# Designing a minibinder against TsaE

The target is the bacterial tRNA threonylcarbamoyladenosine biosynthesis protein TsaE.

Target sequence: MAKYLSKSLSDTSRIAGEVLVELEKRVNQERATVLLLEGDLGSGKTTFTQVLAKHLGVRENLVSPTFVLIKSYRTKHHKFKKLVHLDAYRLDSGQDLERLGWNDLVTDPANLIVLEWPERVADLFAPTELKIDLKFIDQNTRAIQYEF

Starting binder: MKFTVDEIVELLREAGDDETAEEAEDFLRSQIQEIIEASGNDDWDRITISALKKGGALVFKFESEDDEREYYVDKNLVEDKELAIQIFKLLLSQ

Predicted starting complex, target first:
């Protein structure tokens, strides 16, 4: 288990780089690599995704309208050809996510899937998926914890 | 199959549904514009729409020479759900 305090965007970016190295070690040729982000509103899940995306060569704003639940981005990474960003906050179960194309996304080994609010669709996940827990500490500080 | 907005409009007009064609054009261009505004990126060569065969999503694919993005729009979360369902069914029937 790794446990960090991030006191800046630069700290979060460094931690995201370390997470990416660990994700690269776990690539499976039969399925996507999935990263689950847990934490309350304001805990920094979207910020973490943004800095991780930057490591993959996706430099643009990841914001989208509320009617968009899944976004995929072409990357410049040698293994993860697409970054798939998904926010399950408004979903009720894994069936909702399957209706939106989850099975096609998760069976593509070139995908890195970053899923916020995984507890809303917990029935879809194997116990071996990497999870990051983010907690708000103060305006400039987040606690970031993960275990592989 | 993927379709531009203009292609979807033409499909509806060929079927004799000019009113739905106008509504579909307004709806699809509005969704595209909202995505562009939220992302802050309007530098795209081609934008196409498709329907997921087993799903409830319209997929908007944005392409340029060296970039591509897909946005999965839940037809149940858009303001005009009935029109989104009509477009979804049209695209699946192709």
């Amino acid at each position: 288990m790794a446990k960090y305090l991030s006191k800046s965007l630069s700290d979060t970016s460094r931690i995201a780089g370390e997470v990416l190295v660990e994700l690269e070690k776990r690539v499976n040729q039969e399925r996507a690599t999935v990263l689950l982000l847990e934490g309350d509103l304001g805990s920094g899940k979207t910020t973490f995704t943004q800095v991780l995306a930057k490591h993959l060569g996706v430099r643009e704003n990841l914001v989208s309208p509320t009617f968009v639940l899944i976004k995929s981005y072409r990357t410049k990474h040698h293994k993860f050809k697409k970054l798939v960003h998904l926010d399950a906050y408004r979903l009720d179960s894994g069936q909702d996510l399957e209706r939106l194309g989850w099975n096609d996304l998760v069976t593509d080994p070139a995908n890195l899937i970053v899923l916020e609010w995984p507890e809303r669709v917990a029935d879809l996940f194997a116990p071996t998926e990497l999870k990051i827990d983010l907690k708000f500490i103060d305006q400039n500080t987040r606690a970031i914890q993960y275990e592989f | 199959m993927k379709f531009t907005v203009d292609e979807i409009v033409e499909l509806l007009r060929e079927a004799g549904d000019d009113e739905t064609a106008e509504e579909a054009e307004d709806f699809l261009r509005s969704q595209i514009q909202e995505i562009i505004e939220a992302s802050g990126n309007d530098d795209w060569d081609r934008i196409t729409i498709s329907a997921l065969k087993k799903g409830g999503a319209l997929v908007f694919k944005f392409e340029s020479e060296d970039d591509e993005r897909e946005y999965y729009v839940d037809k149940n979360l858009v303001e005009d759900k009935e029109l989104a369902i009509q477009i979804f069914k049209l695209l699946l029937s192709q």

All structures here are computed, and the effects on binding are estimates from them that have not been tested in the lab.

## Around the target's R99 and F67

Step 1 is N76R, and our model suggests that it does not affect recognition of the target. Binder N76 sits in a loop and only grazes target R99. Arginine puts a like charge beside that residue, and binder N41 loses its hydrogen bond to target E60. An exposed arginine can bend away, which may explain the tolerance. The starting design remains the parent, the best so far and the base for further mutations.

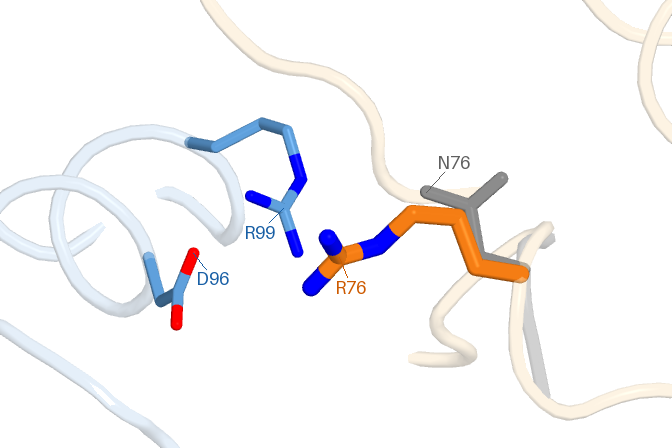
N76R near target D96 and R99, with the old side chain gray, the new one orange and target residues blue. Dashes in these pictures mark polar contacts in a single prediction; the text goes by what most predictions agree on, which may be fewer bonds.

If the binder takes on A38S and V73D in step 2, its engagement is expected to be severely impaired. In the parent, A38 on helix 2 rests against target V63, S64 and P65, while V73 on strand 3 touches target F67. The variant cannot be placed reliably. Burying a charge against a phenyl ring is a plausible cause, though the polar serine may contribute. Neither is kept.

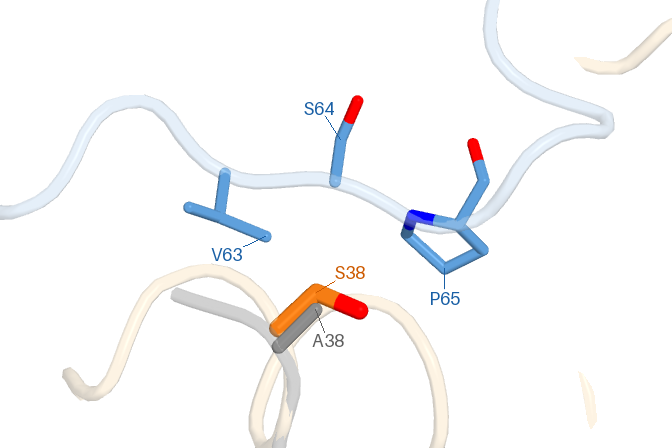
A38S, overlaid on the parent's pose, with target V63, S64 and P65.

The Q31V, E34M and D67Y variant of step 3 is predicted to bind about as strongly as the parent. Binder positions 31 and 34, on helix 2, still touch target F67. On strand 3, tyrosine replaces a like-charge encounter with target E60 by a hydrogen bond. However, binder I35 loses F67 and binder N41 loses its bond to E60, so gains and losses may cancel. The parent stays.

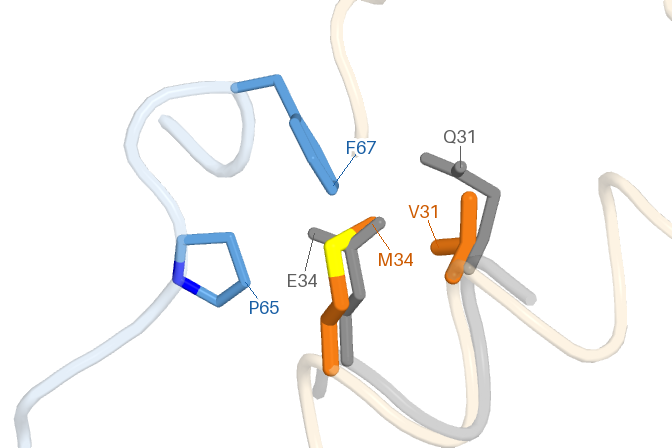
E34M and Q31V beside target P65 and F67.

Step 4 combines E34D, I35R and D74A, which our model suggests greatly hinder recognition. The parent's E34 touches target F67, and its I35 lies against P65, F67 and V68. Its D74, on strand 3, bonds to the F67 backbone, touches L69 and L100 and forms a salt bridge with R99. No dependable pose emerges. Adding charge to a greasy patch and removing the bridge could both hurt, and the set is dropped.

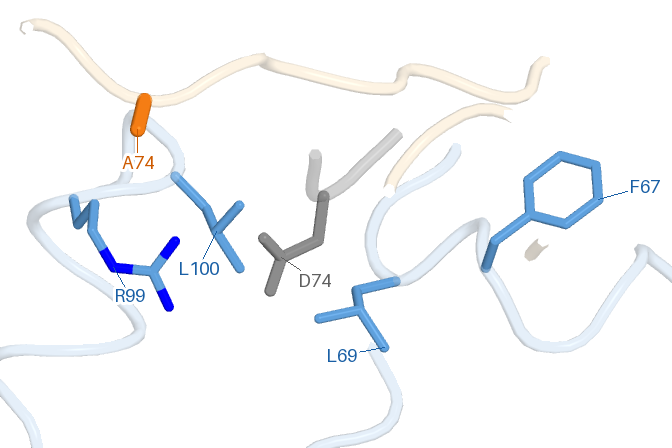
D74A, overlaid on the parent's pose, with target F67, L69, R99 and L100.

## The paired strands

With R69M in step 5, engagement is expected to be enhanced. Binder R69, on strand 3, lies against target E60 and Y73 and forms a salt bridge with E60. Methionine gives up the bridge but still touches both. Binder S39 now meets E60 and makes a backbone hydrogen bond with target N61, and binder Y71 bonds to target Y73, although binder I35 leaves its hydrophobic patch. A slim, neutral side chain may let the end of helix 2 settle against the target. This becomes the parent.

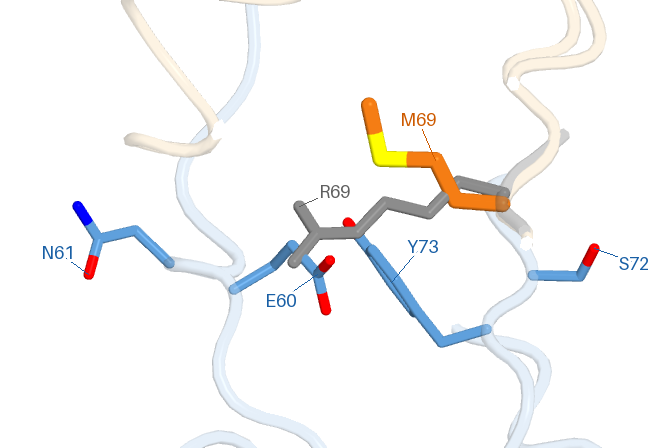
R69M among target E60, N61, S72 and Y73.

Step 6's G55A and E68K variant is predicted to bind far less strongly. The binder's loop residue G55 only brushes target R99. Its E68, on strand 3, pairs with the backbone of target R74 and forms salt bridges with R74 and K82. The variant has no trustworthy pose. Lysine facing those positive charges is the obvious suspect, but losing a flexible glycine could matter too. Both are discarded.

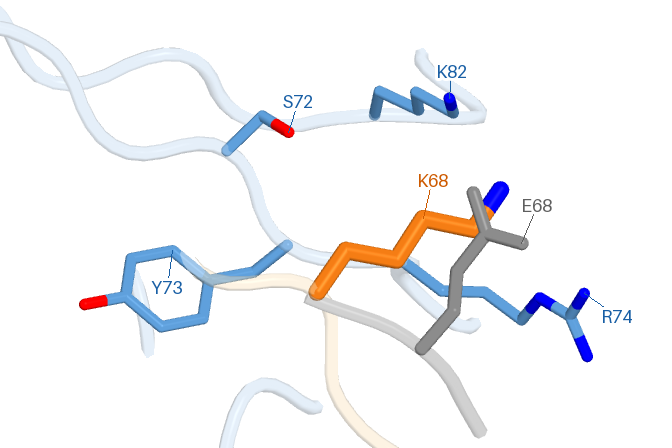
E68K, overlaid on the parent's pose, with target S72, Y73, R74 and K82.

## Helix 2 and strand 3

For step 7, our model suggests that E34K leaves recognition essentially unchanged. Binder position 34 touches target F67 as either glutamate or lysine. Since reversing the charge matters so little, the contact presumably comes from the hydrocarbon stem both share. The parent keeps E34.

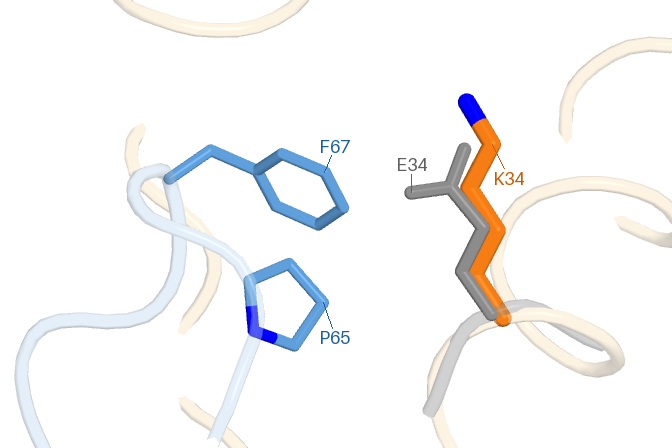
E34K next to target P65 and F67.

If the binder takes on E34V, E68M and Y71L in step 8, engagement is expected to be impaired. Binder V34 touches target P65 instead of F67. M68 keeps the backbone pairing but cannot form salt bridges with target R74 and K82. On strand 3, L71 still meets target V68 and K71 but loses the tyrosine's contact and hydrogen bond with Y73. Binder N41 and M69 also lose contact with target E60. Any of these losses could contribute, and the parent stands.

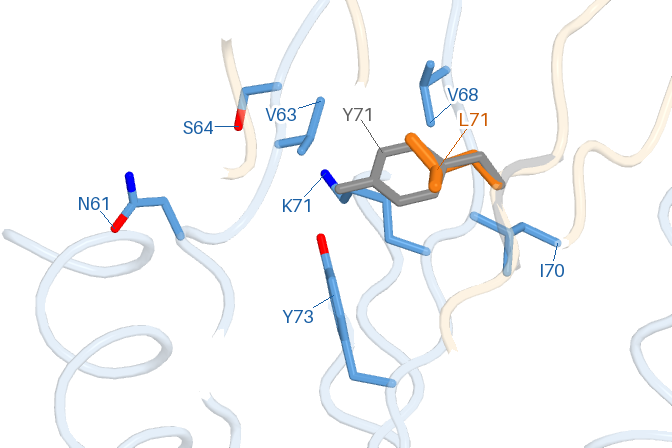
Y71L surrounded by target V68, K71, Y73 and nearby residues.

The L77K variant of step 9 is predicted to bind about as strongly as the parent. Binder L77, in the loop after strand 3, touches target F67 and L69. Lysine holds on to F67 alone, while binder A38 gains contact with target V63. Its long stem may partly substitute for leucine, but it is not carried forward.

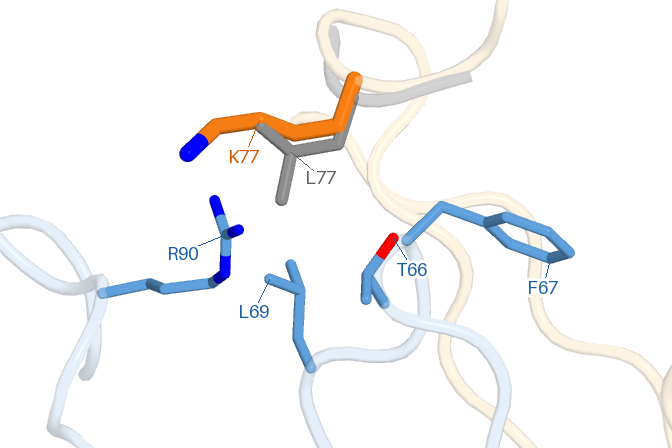
L77K near target F67, L69 and R90.

Our model suggests that step 10, M69Y, hinders recognition. Tyrosine touches target E60 and Y73 just as methionine does, so the visible differences lie elsewhere. Binder I35 regains target P65, F67 and V68, but binder S39 loses E60 and its backbone bond to N61, and binder E70 loses a hydrogen bond to target S72. The helix contacts resemble those seen with R69, suggesting that larger side chains here keep S39 from the target. M69 stays.

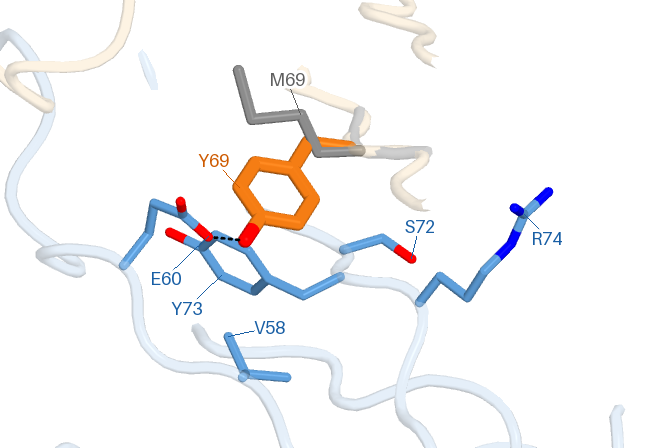
M69Y beside target E60, Y73 and R74.

## The strand ends and neighboring loops

Should the binder take on L52H and D74R in step 11, engagement is expected to be impaired. Binder loop position 52 touches target L100 either way. R74 on the binder reaches target L69 and forms a salt bridge with D96, but the parent's backbone bond to F67 disappears. Binder K54 gains target R99, while E34 loses F67 and E70 loses a bond to S72. The new bridge may not make up for a loosened strand end. Neither mutation is kept.

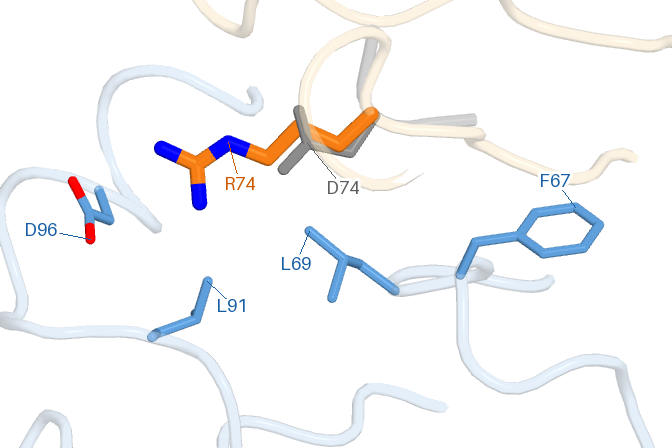
D74R with target F67, L69, L91 and D96.

Step 12's G40Q, E70I and D74G variant is predicted to bind much less strongly, and its placement is uncertain. In the parent, loop residue G40 grazes target N61, E70 bonds to target S72 through backbone and side chain, and D74 bonds to the backbone of target F67. Isoleucine cannot make that side-chain bond, and glycine could fray the strand. The effects cannot be separated, and the parent stays.

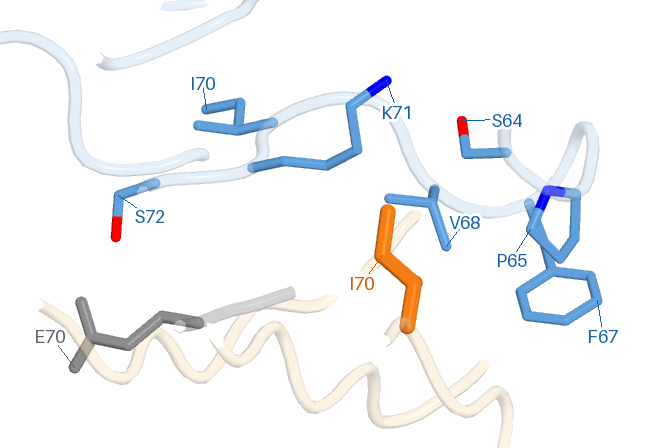
E70I, overlaid on the parent's pose, with target I70, K71, S72 and neighbors.

In step 13, our model suggests that K54G with S93L enhances recognition. Binder loop position 54 only skims target R99 before and after, and position 93, on helix 3, has no lasting target contact. The contacts do not explain the gain. Glycine might ease a turn or remove repulsion from R99, and leucine might stabilize the helix. Both enter the new parent.

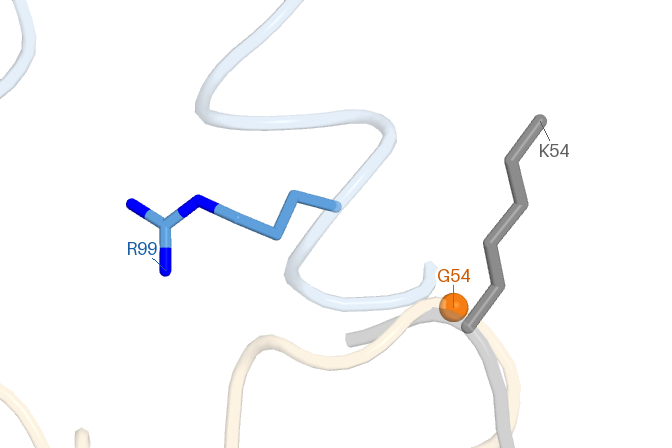
K54G near target R99.

If step 14 adds G56L, D66Y and E68I, engagement is expected to be badly impaired. Binder loop residue G56 makes a backbone hydrogen bond with target R99, whereas leucine merely leans against it. Loop residue Y66 and strand residue I68 keep their backbone bonds to target R74 but lose the salt bridges to R59 and R74, respectively. Stripping acids from beside this basic patch plausibly compounds the lost backbone bond. All are dropped.

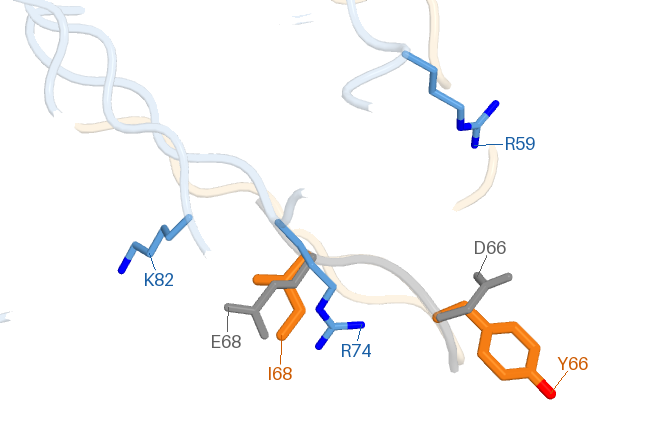
E68I and D66Y facing target R59, R74 and K82.

## The target's E60 loop and F67

The N41R and V73W variant of step 15 is predicted to bind less strongly. Binder loop residue N41 hydrogen-bonds to target E60. Arginine makes a salt bridge there but also presses against the like-charged R59. Binder W73 touches target V68 instead of F67, and although binder I35 gains P65, Q31 and E34 both lose F67. The bulky ring may disrupt the pocket around F67. The parent is retained.

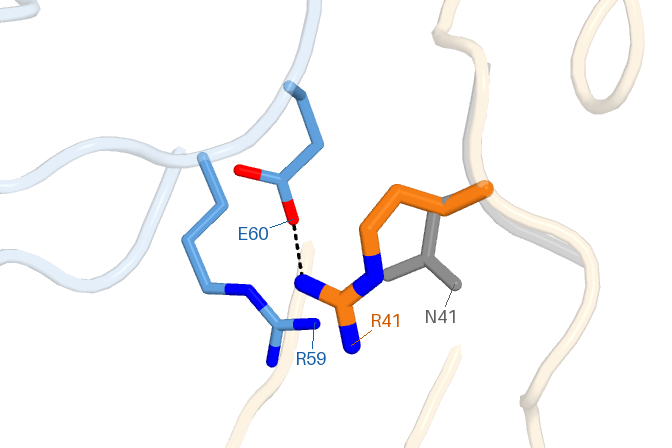
N41R beside target R59 and E60.

Our model suggests that Q31F, S39H and G40K, in step 16, strongly hinder recognition. Binder F31 shifts from target F67 to V68. H39 hydrogen-bonds to target E60 and N61 and touches V63 and Y73, but the backbone-to-backbone bond with N61 is gone, and K40 makes no steady contact. Binder Y71 gains target P65 but loses its bond to Y73, while E34 loses F67 and M69 loses E60. Added bulk may displace helix 2, and none of it is kept.

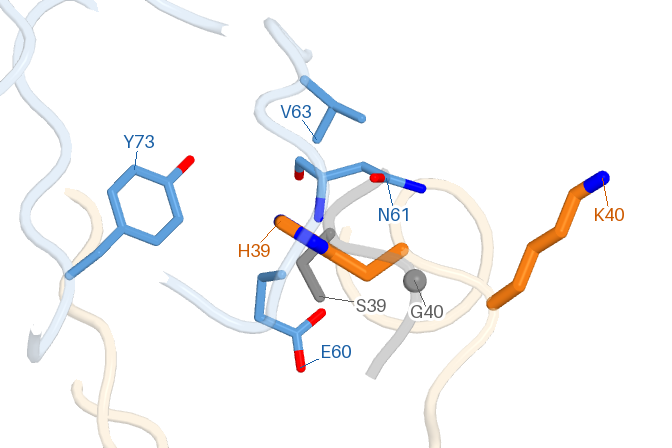
S39H and G40K near target E60, N61, V63 and Y73.

If the binder takes on Q31M, S39A and L52V in step 17, engagement is expected to be enhanced. M31 still touches target F67, A39 keeps E60 and the backbone bond to N61, and V52 keeps L100 while releasing G101. Binder I35 gains target P65, A38 gains S64, and Y71 bonds to the V63 backbone. Methionine and alanine both suit helices and may seat helix 2 more snugly, though no mutation can be credited alone. All are kept.

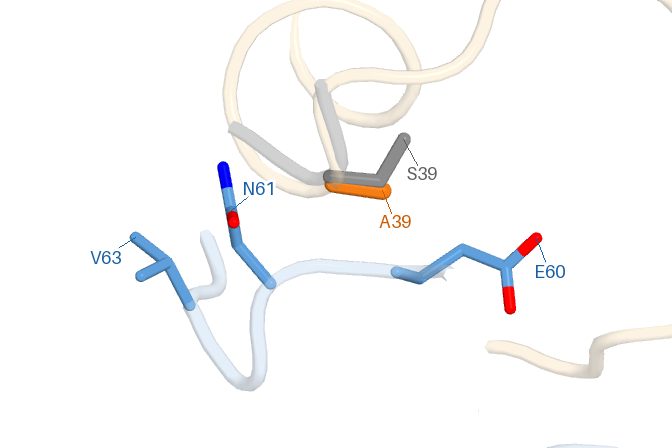
S39A with target E60, N61 and V63.

## The complete interface

The best design carries Q31M, S39A, L52V, K54G, R69M and S93L. It is predicted to bind far better than the starting design, with a confidently modeled interface.

Final binder: MKFTVDEIVELLREAGDDETAEEAEDFLRSMIQEIIEAAGNDDWDRITISAVKGGGALVFKFESEDDEMEYYVDKNLVEDKELAIQIFKLLLLQ

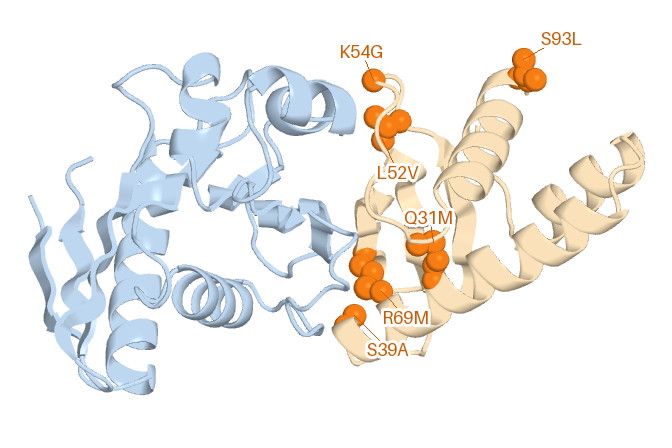
The final complex, with the target pale blue, the binder pale orange and side chains that differ from the start as orange spheres.

## What TsaE wants from a binder

The predictions favor a binder strand, residues 68 to 74, that pairs with the target's backbone from R74 back to F67. They favor acids at binder 66, 68 and 70, facing target R59, R74 and K82, and keeping binder Y71 and D74, though these positions were only changed alongside others. The clearest single preference is methionine over arginine or tyrosine at binder 69, against target E60 and Y73.

Target F67 appears to want hydrocarbon around it, supplied by binder M31, V73, L77, V78 and the stem of E34. Lysine is tolerated at 34 and 77. Small residues at binder 38 and 39 suit the target loop from E60 to P65, while binder V52 covers target L100 and G56 bonds to the R99 backbone.

The predictions argue against removing or reversing the acids, placing charge at binder 35 or 73, and adding bulk at 31, 39, 56 or 73, with the caveat that these warnings come from combined mutations. Variants that gain a side-chain contact while losing a backbone hydrogen bond are repeatedly predicted to fare worse.